The starting design is a 64-residue minibinder that lays two helices and a long, acidic tail against its target, the protein component of bacterial ribonuclease P.

Target sequence: MERLQSHRDFVTVLKRRRKAGGKDIVVHYLVPDDHHDDDDRTVHRRLGLAVSKSVGHAVTRNTVKRRFRVLARAHEDLLPAHCDIVLRAKPSAATASFASLDQQIAKAFATVAHKVAEA

Starting binder: PSAREQAQRIVEDMFAFLDSVPEDEGDERAYAARVEMYFARLAALGFNGPIPPDDPPALNDEDD

Predicted structure:
């Protein structure tokens, strides 16, 4: 899973009104509109993290970011083969257990795949 | 107040907006324009990377 790094990439995902939420997280997603040009034989997934200061101090935010990276990678195969994701922490993510975040991320990614299949 | 602190407030306002709009309801163009407005405000403060602006790399390098 590659990283979303630019302002424009984050804007592109967030300005689409597409999300799947959990108790402590929100997953914003974008699937390329012109998917007929892209080959389904390849995998291209990008992840951006959105963990604001409302979550806590720098150490706390870095801990939440690390958990999000590990868990998103662990559940990456639940996502469409071509998608951009912004995984956003609600303030309560700071106190959520690793097991709870694991379940929420897996469920949210499965929901994204389901919503994409219905489109 | 630092530019990073101002940017943080803009990000929190944007997150509140993102949470206020139900999926599949309302004017999608107006929604997109509001998101772009928030990012334009961030750019005006000099922040053009990921949101929120990350802490300086030195702080992150010690843990990562």
């Amino acid at each position: 899973m590659e990283r979303l790094q630019s302002h424009r990439d984050f804007v592109t995902v967030l300005k689409r009104r597409r999300k799947a939420g959990g108790k402590d997280i929100v997953v914003h997603y974008l699937v390329p509109d012109d998917h007929h040009d892209d080959d389904d034989r390849t995998v291209h997934r990008r992840l951006g993290l959105a963990v604001s200061k409302s979550v806590g101090h720098a150490v706390t935010r870095n801990t939440v970011k690390r958990r999000f990276r590990v868990l998103a990678r662990a559940h990456e195969d639940l996502l469409p083969a071509h998608c951009d994701i912004v995984l956003r922490a609600k303030p309560s993510a700071a106190t959520a257990s690793f097991a709870s975040l694991d379940q929420q991320i897996a469920k949210a990614f499965a929901t994204v795949a389901h919503k994409v299949a219905e489109a | 107040p630092s530019a990073r602190e101002q940017a943080q407030r803009i990000v929190e306002d944007m997150f509140a907006f993102l949470d206020s709009v139900p999926e599949d309801e309302g004017d999608e163009r107006a929604y997109a324009a509001r998101v772009e407005m928030y990012f334009a405000r961030l750019a005006a403060l000099g922040f053009n990377g990921p949101i929120p602006p990350d802490d300086p790399p030195a702080l992150n390098d010690e843990d990562d």

On the binder's first helix, F15 and D19 meet target R88. On the second, Y31, V35, E36 and F39 cover a stretch from target H7 to R17, where hydrophobic and basic side chains mingle. In the tail, D54 and D55 form salt bridges with target K65 and R61. All structures and binding outcomes here are computed predictions, not measurements. Each step makes replacements in the parent sequence, the best design up to that point.

## Step 1: Positions 8 and 27

Q8→A/D27→S comes out about level with the start in the prediction. Alanine still rests against target K53, and serine only grazes target R17, as aspartate did. Neither original side chain appears essential, and the parent sequence stays unchanged.

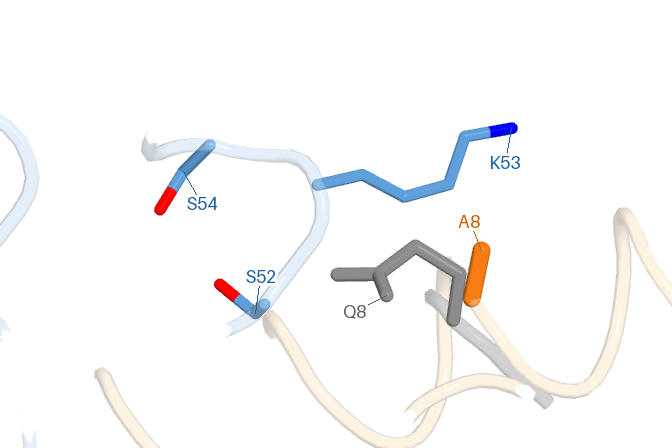
Q8→A beside target S52, K53 and S54, with the old side chain gray, the new one orange and target residues blue. The close-ups each come from a single predicted structure, whose polar contacts are dashed; the discussion ignores those that don't recur across predictions.

## Step 2: Position 18

L18→M makes no real difference to the prediction and is not kept. Methionine leans on target L14 where leucine touched target H28, apparently an even trade. The backbone hydrogen bond to target K19 survives.

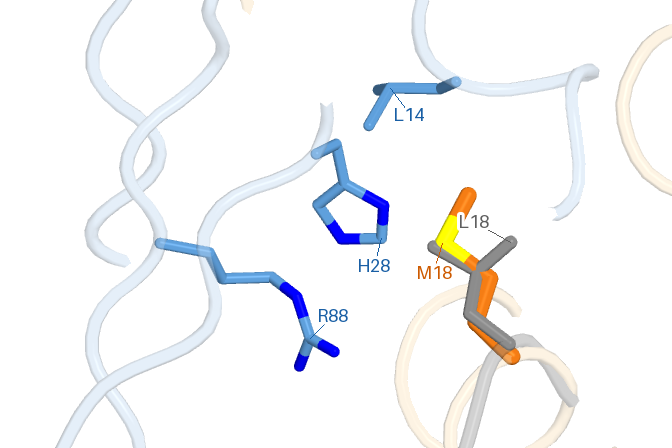
L18→M among target L14, H28 and R88.

## Step 3: Positions 12 and 18

With E12→D/L18→Y, the design falls behind. The parent sequence uses E12 to hydrogen-bond with target S52 and S54, and L18 to touch target H28. A shorter acid or a bulky ring could disturb that fit, but the variant cannot be placed reliably, so the cause stays open.

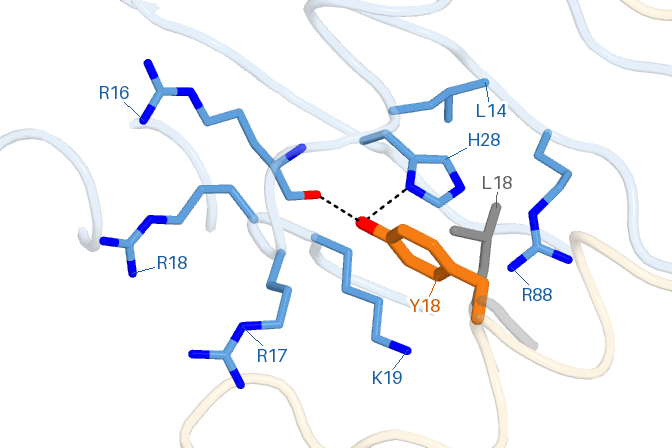
L18→Y near target L14, K19, H28 and R88.

## Step 4: Positions 15 and 27

F15→P/D27→Q lands far behind, without a dependable pose. Binder F15 had rested on target S52 and R88, while D27 hardly reached the target. Proline removes the aromatic ring and tends to break helices, making it the likelier culprit, though it is not tested alone.

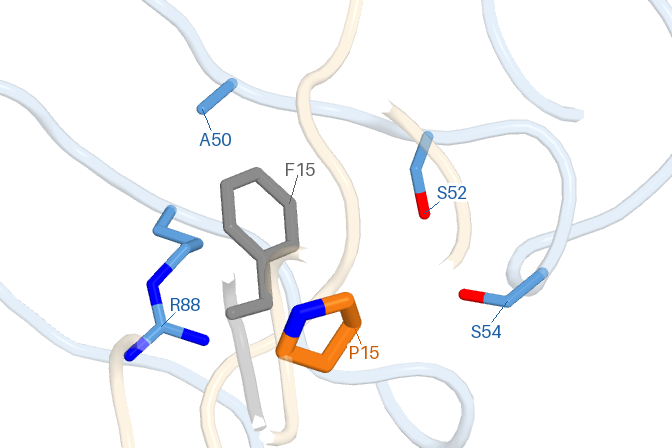
F15→P, overlaid on the earlier pose, near target A50, S52, S54 and R88.

## Step 5: Positions 36 and 39

The prediction puts E36→K/F39→K far behind. Binder E36 had paired with target K15, and F39 had nestled among target H7, F10, V11 and L14. No trustworthy pose emerges, but one lysine would plausibly face a like charge and the other a largely hydrophobic patch.

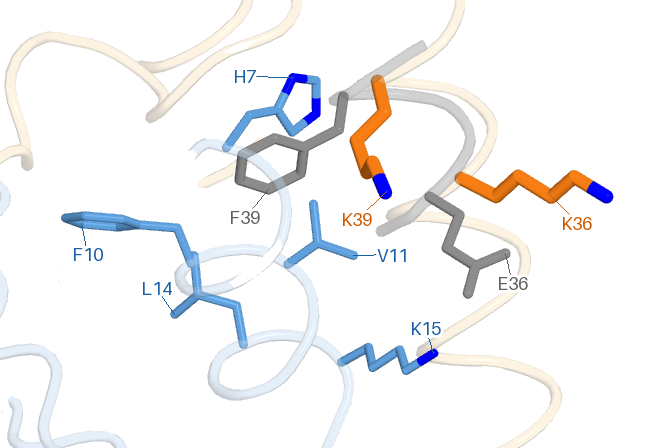
E36→K/F39→K, overlaid on the earlier pose, with target H7, F10, V11, L14 and K15.

## Step 6: Positions 12 and 57

E12→D/P57→F comes out ahead and becomes the parent sequence. Where proline made no lasting contact, F57 settles against target H7, F10 and A50. The shorter D12 gives up the hydrogen bonds to target S52 and S54. The pose shifts, bringing binder D54 into a salt bridge with target R69 and breaking backbone hydrogen bonds to target H7. Covering hydrophobic surface with the new ring is a plausible source of the gain, although the two replacements cannot be separated.

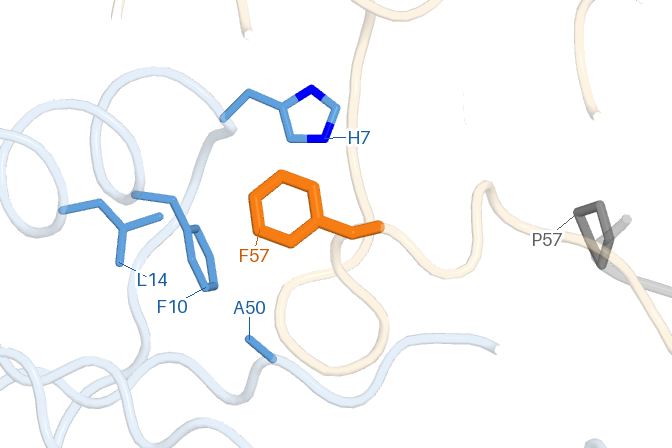
P57→F with target H7, F10, L14 and A50, the old binder overlaid on the new pose.

## Step 7: Position 54

D54→P trails the new parent sequence. Aspartate had formed salt bridges with target R3 and R69 and a backbone hydrogen bond to target K65, whereas proline holds no steady contact. Lost charge and a stiffer backbone may both contribute.

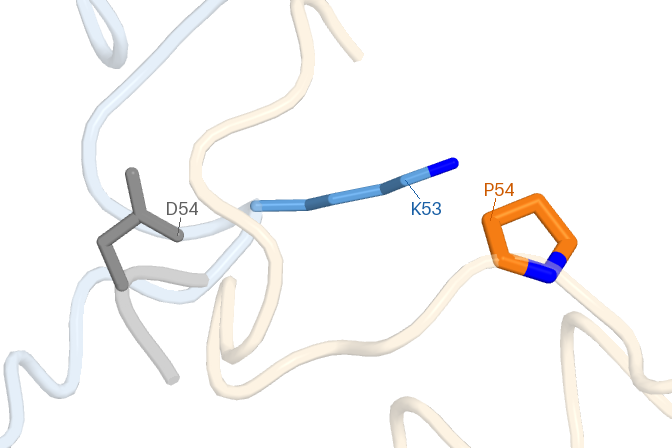
D54→P with target K53, the old binder overlaid on the new pose.

## Step 8: Position 31

On its own, Y31→V drops the design far behind. Tyrosine lay against target K15 and R17, but valine reaches only R17, and binder G26 loses its backbone hydrogen bond to that arginine. A broad ring seems to suit the long stems of these basic side chains better than a small, branched group.

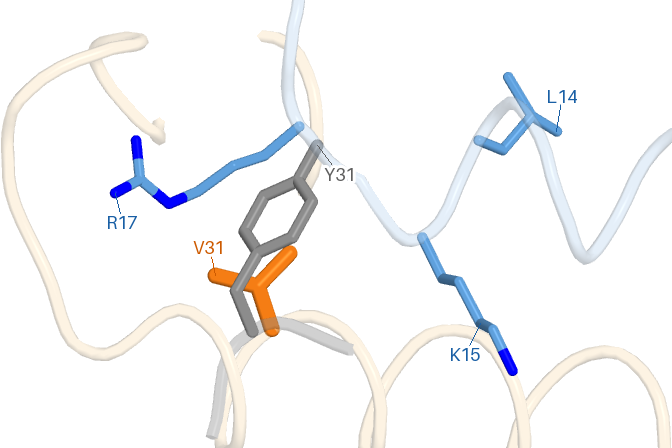
Y31→V beside target L14, K15 and R17.

## Step 9: Positions 54 and 55

D54→E/D55→E comes out behind. The aspartates had paired with target R3, R69 and K65, yet neither glutamate finds a stable partner. Since the charge is unchanged, the tail probably depends on side-chain length and local geometry too.

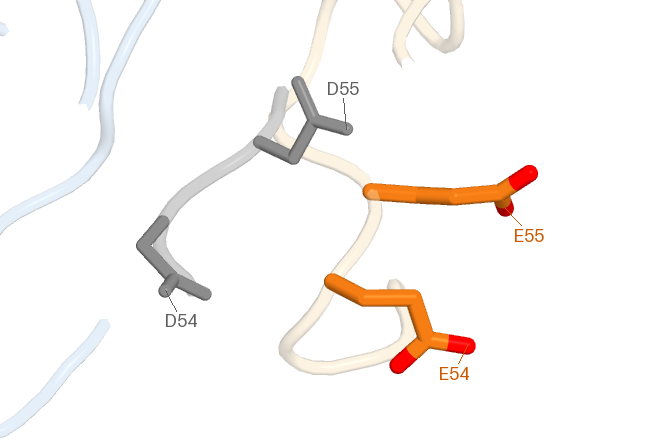
D54→E/D55→E, the old binder overlaid on the new pose, with no target residue near enough to draw.

## Step 10: Positions 8 and 57

Q8→E/F57→H finishes far behind in the prediction. E8 adds a salt bridge to its existing contact with target K53, but histidine lets go of target H7, F10 and A50, and the pose shifts. The more polar ring may cost more than the new charge pair returns.

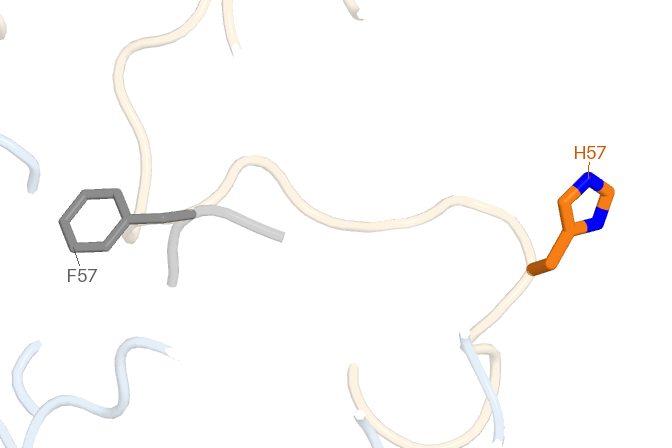
F57→H, the old binder overlaid on the new pose, with no target residue within drawing range.

## Step 11: Position 31

Y31→R leaves the design far behind. Arginine still touches target R17 but loses tyrosine's contact with target K15, and the backbone hydrogen bonds from binder V21 and G26 disappear. Placing a positive charge beside target R17 likely unsettles the neighboring binder loop.

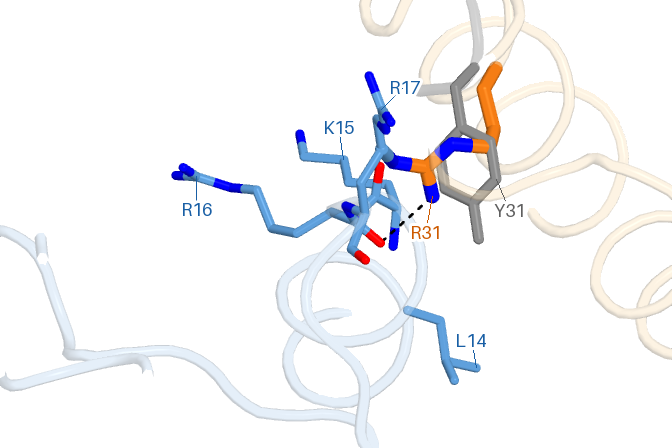
Y31→R against target L14, K15, R16 and R17.

## Step 12: Positions 28 and 31

The pair E28→A/Y31→W falls behind. Tryptophan preserves the packing against target K15 and R17 and adds a hydrogen bond to the backbone of target L14, while alanine largely surrenders glutamate's contact with target R17. Either the missing acid or the larger ring could be responsible.

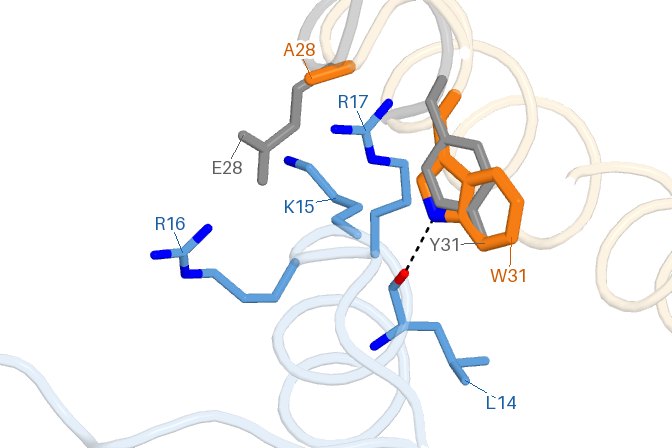
E28→A/Y31→W alongside target L14, K15, R16 and R17.

## Step 13: Positions 4 and 28

R4→Q/E28→K ends up behind the parent sequence. Glutamine removes a positive charge near target K53, but lysine, still lying on target R17, introduces one beside target R17 and R18. Repulsion there may outweigh any relief at binder position 4.

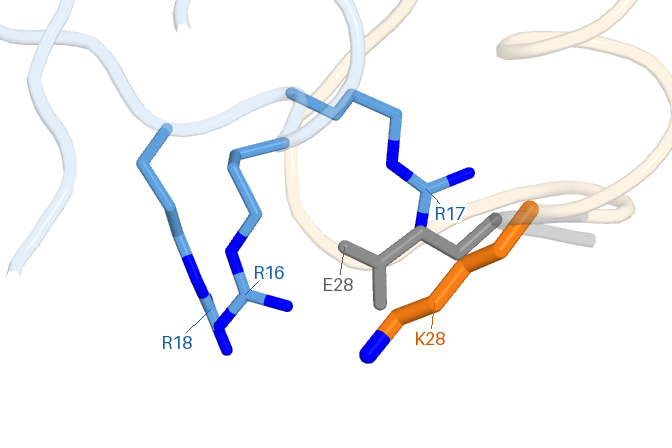
E28→K facing target R16, R17 and R18.

## Step 14: Positions 36 and 56

For E36→D/P56→F, the prediction is a move backward. Aspartate keeps the salt bridge to target K15 but not glutamate's link to target R8. Binder position 56 switches from target F10 to H7, and binder I51 loses its hold on that histidine. Shorter reach or rearranged tail packing could explain the decline.

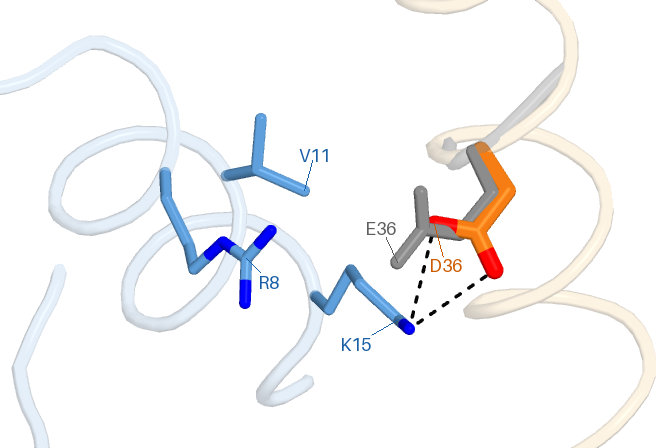
E36→D near target R8, V11 and K15.

## Step 15: Positions 28 and 54

E28→M/D54→M comes out far behind. M28 lies against target R17 as glutamate did, but M54 finds nothing to replace the salt bridges to target R3 and R69. Stripping acids away from such a basic surface is the likely problem.

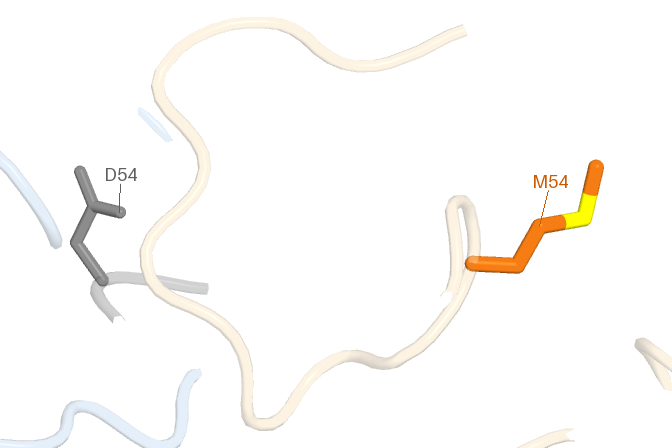
D54→M, the old binder overlaid on the new pose, with no target residue close enough to show.

## Step 16: Positions 18 and 53

L18→M/P53→N moves ahead, and both replacements join the parent sequence. M18 keeps target L14 and releases target H28. Where proline touched target R3, N53 makes a backbone hydrogen bond to target R69, and nearby binder D55 gains packing against target L49 and A50. Since L18→M alone was neutral, a more flexible tail looks the likelier cause, though that test used an earlier parent sequence.

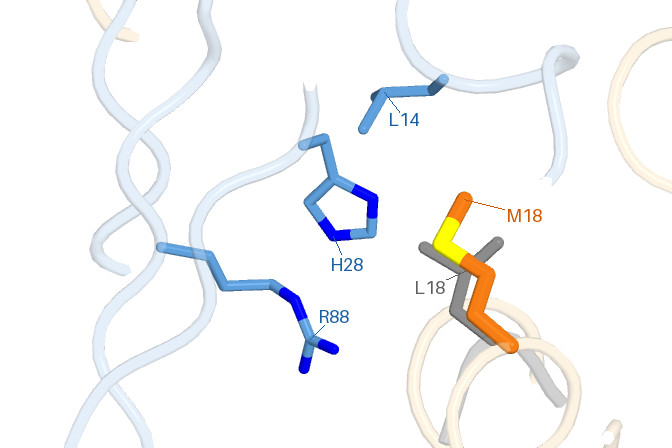
L18→M next to target L14, H28 and R88.

## Step 17: Positions 15 and 55

The prediction places F15→W/D55→N far behind. Tryptophan extends its reach from target R88 to L14 and A50. Asparagine, however, loses the salt bridge to target K65 and the hydrogen bond to the backbone of target V51, while binder F39 and F57 slip off target F10. The lost charge, crowding by tryptophan or both may be at work.

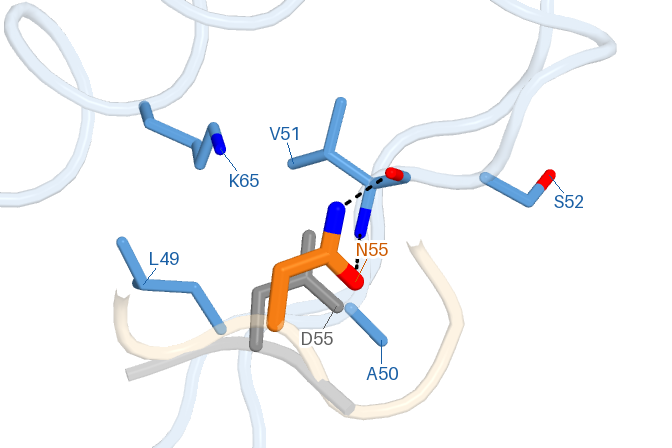
D55→N among target L49, A50, V51, S52 and K65.

## Step 18: Position 63

D63→N comes out ahead and is kept. Aspartate had paired with target K53, whereas asparagine merely brushes target A58, and binder D64 takes over the salt bridge. The neighboring acid may be better placed, but the contacts do not clearly explain the gain.

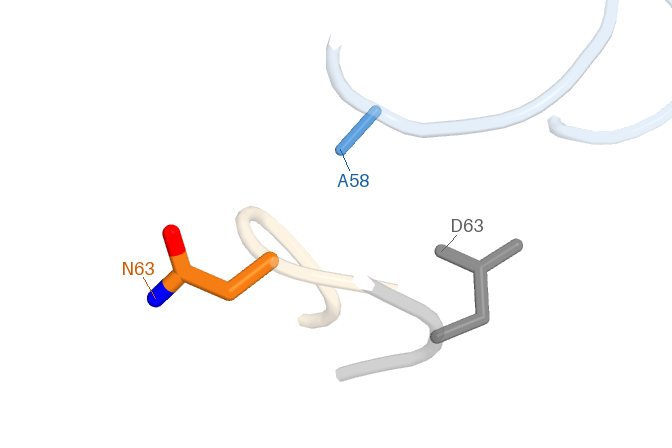
D63→N near target A58, the old binder overlaid on the new pose.

## What this target wants

The best design carries E12→D/L18→M/P53→N/P57→F/D63→N. It comes out far ahead of the start in the prediction, with a confidently modelled interface.

Final binder: PSAREQAQRIVDDMFAFMDSVPEDEGDERAYAARVEMYFARLAALGFNGPIPNDDPFALNDEND

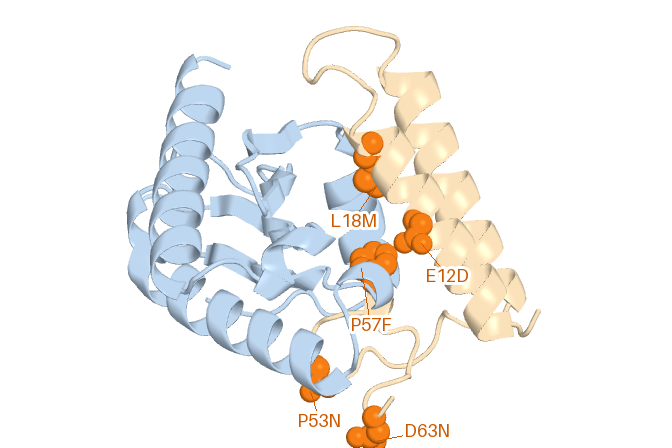
The final complex, with the target pale blue, the binder pale orange and side chains that differ from the start as orange spheres.

The predictions favor hydrophobic packing surrounded by well-placed acids. Binder F39 and F57 cover the patch formed by target F10, V11, L14 and A50, while Y31 lies across target K15 and R17 and F15 rests on target R88. Position 18 accepts leucine or methionine. In the tail, short aspartates at 54 and 55 suit target R3, R69 and K65, with asparagines at 53 and 63. On the second helix, glutamates at 28 and 36 complement target R18 and K15.

The clearest things to avoid, from single replacements, are valine or arginine at binder position 31 and proline at 54. Paired replacements also argue, less directly, against proline within the first helix, lysines facing the basic surface, polar side chains at 39 or 57, and lengthening or neutralizing the acids at 54 and 55. For predicted binding to this target, where an acid sits appears to matter more than the binder's total negative charge.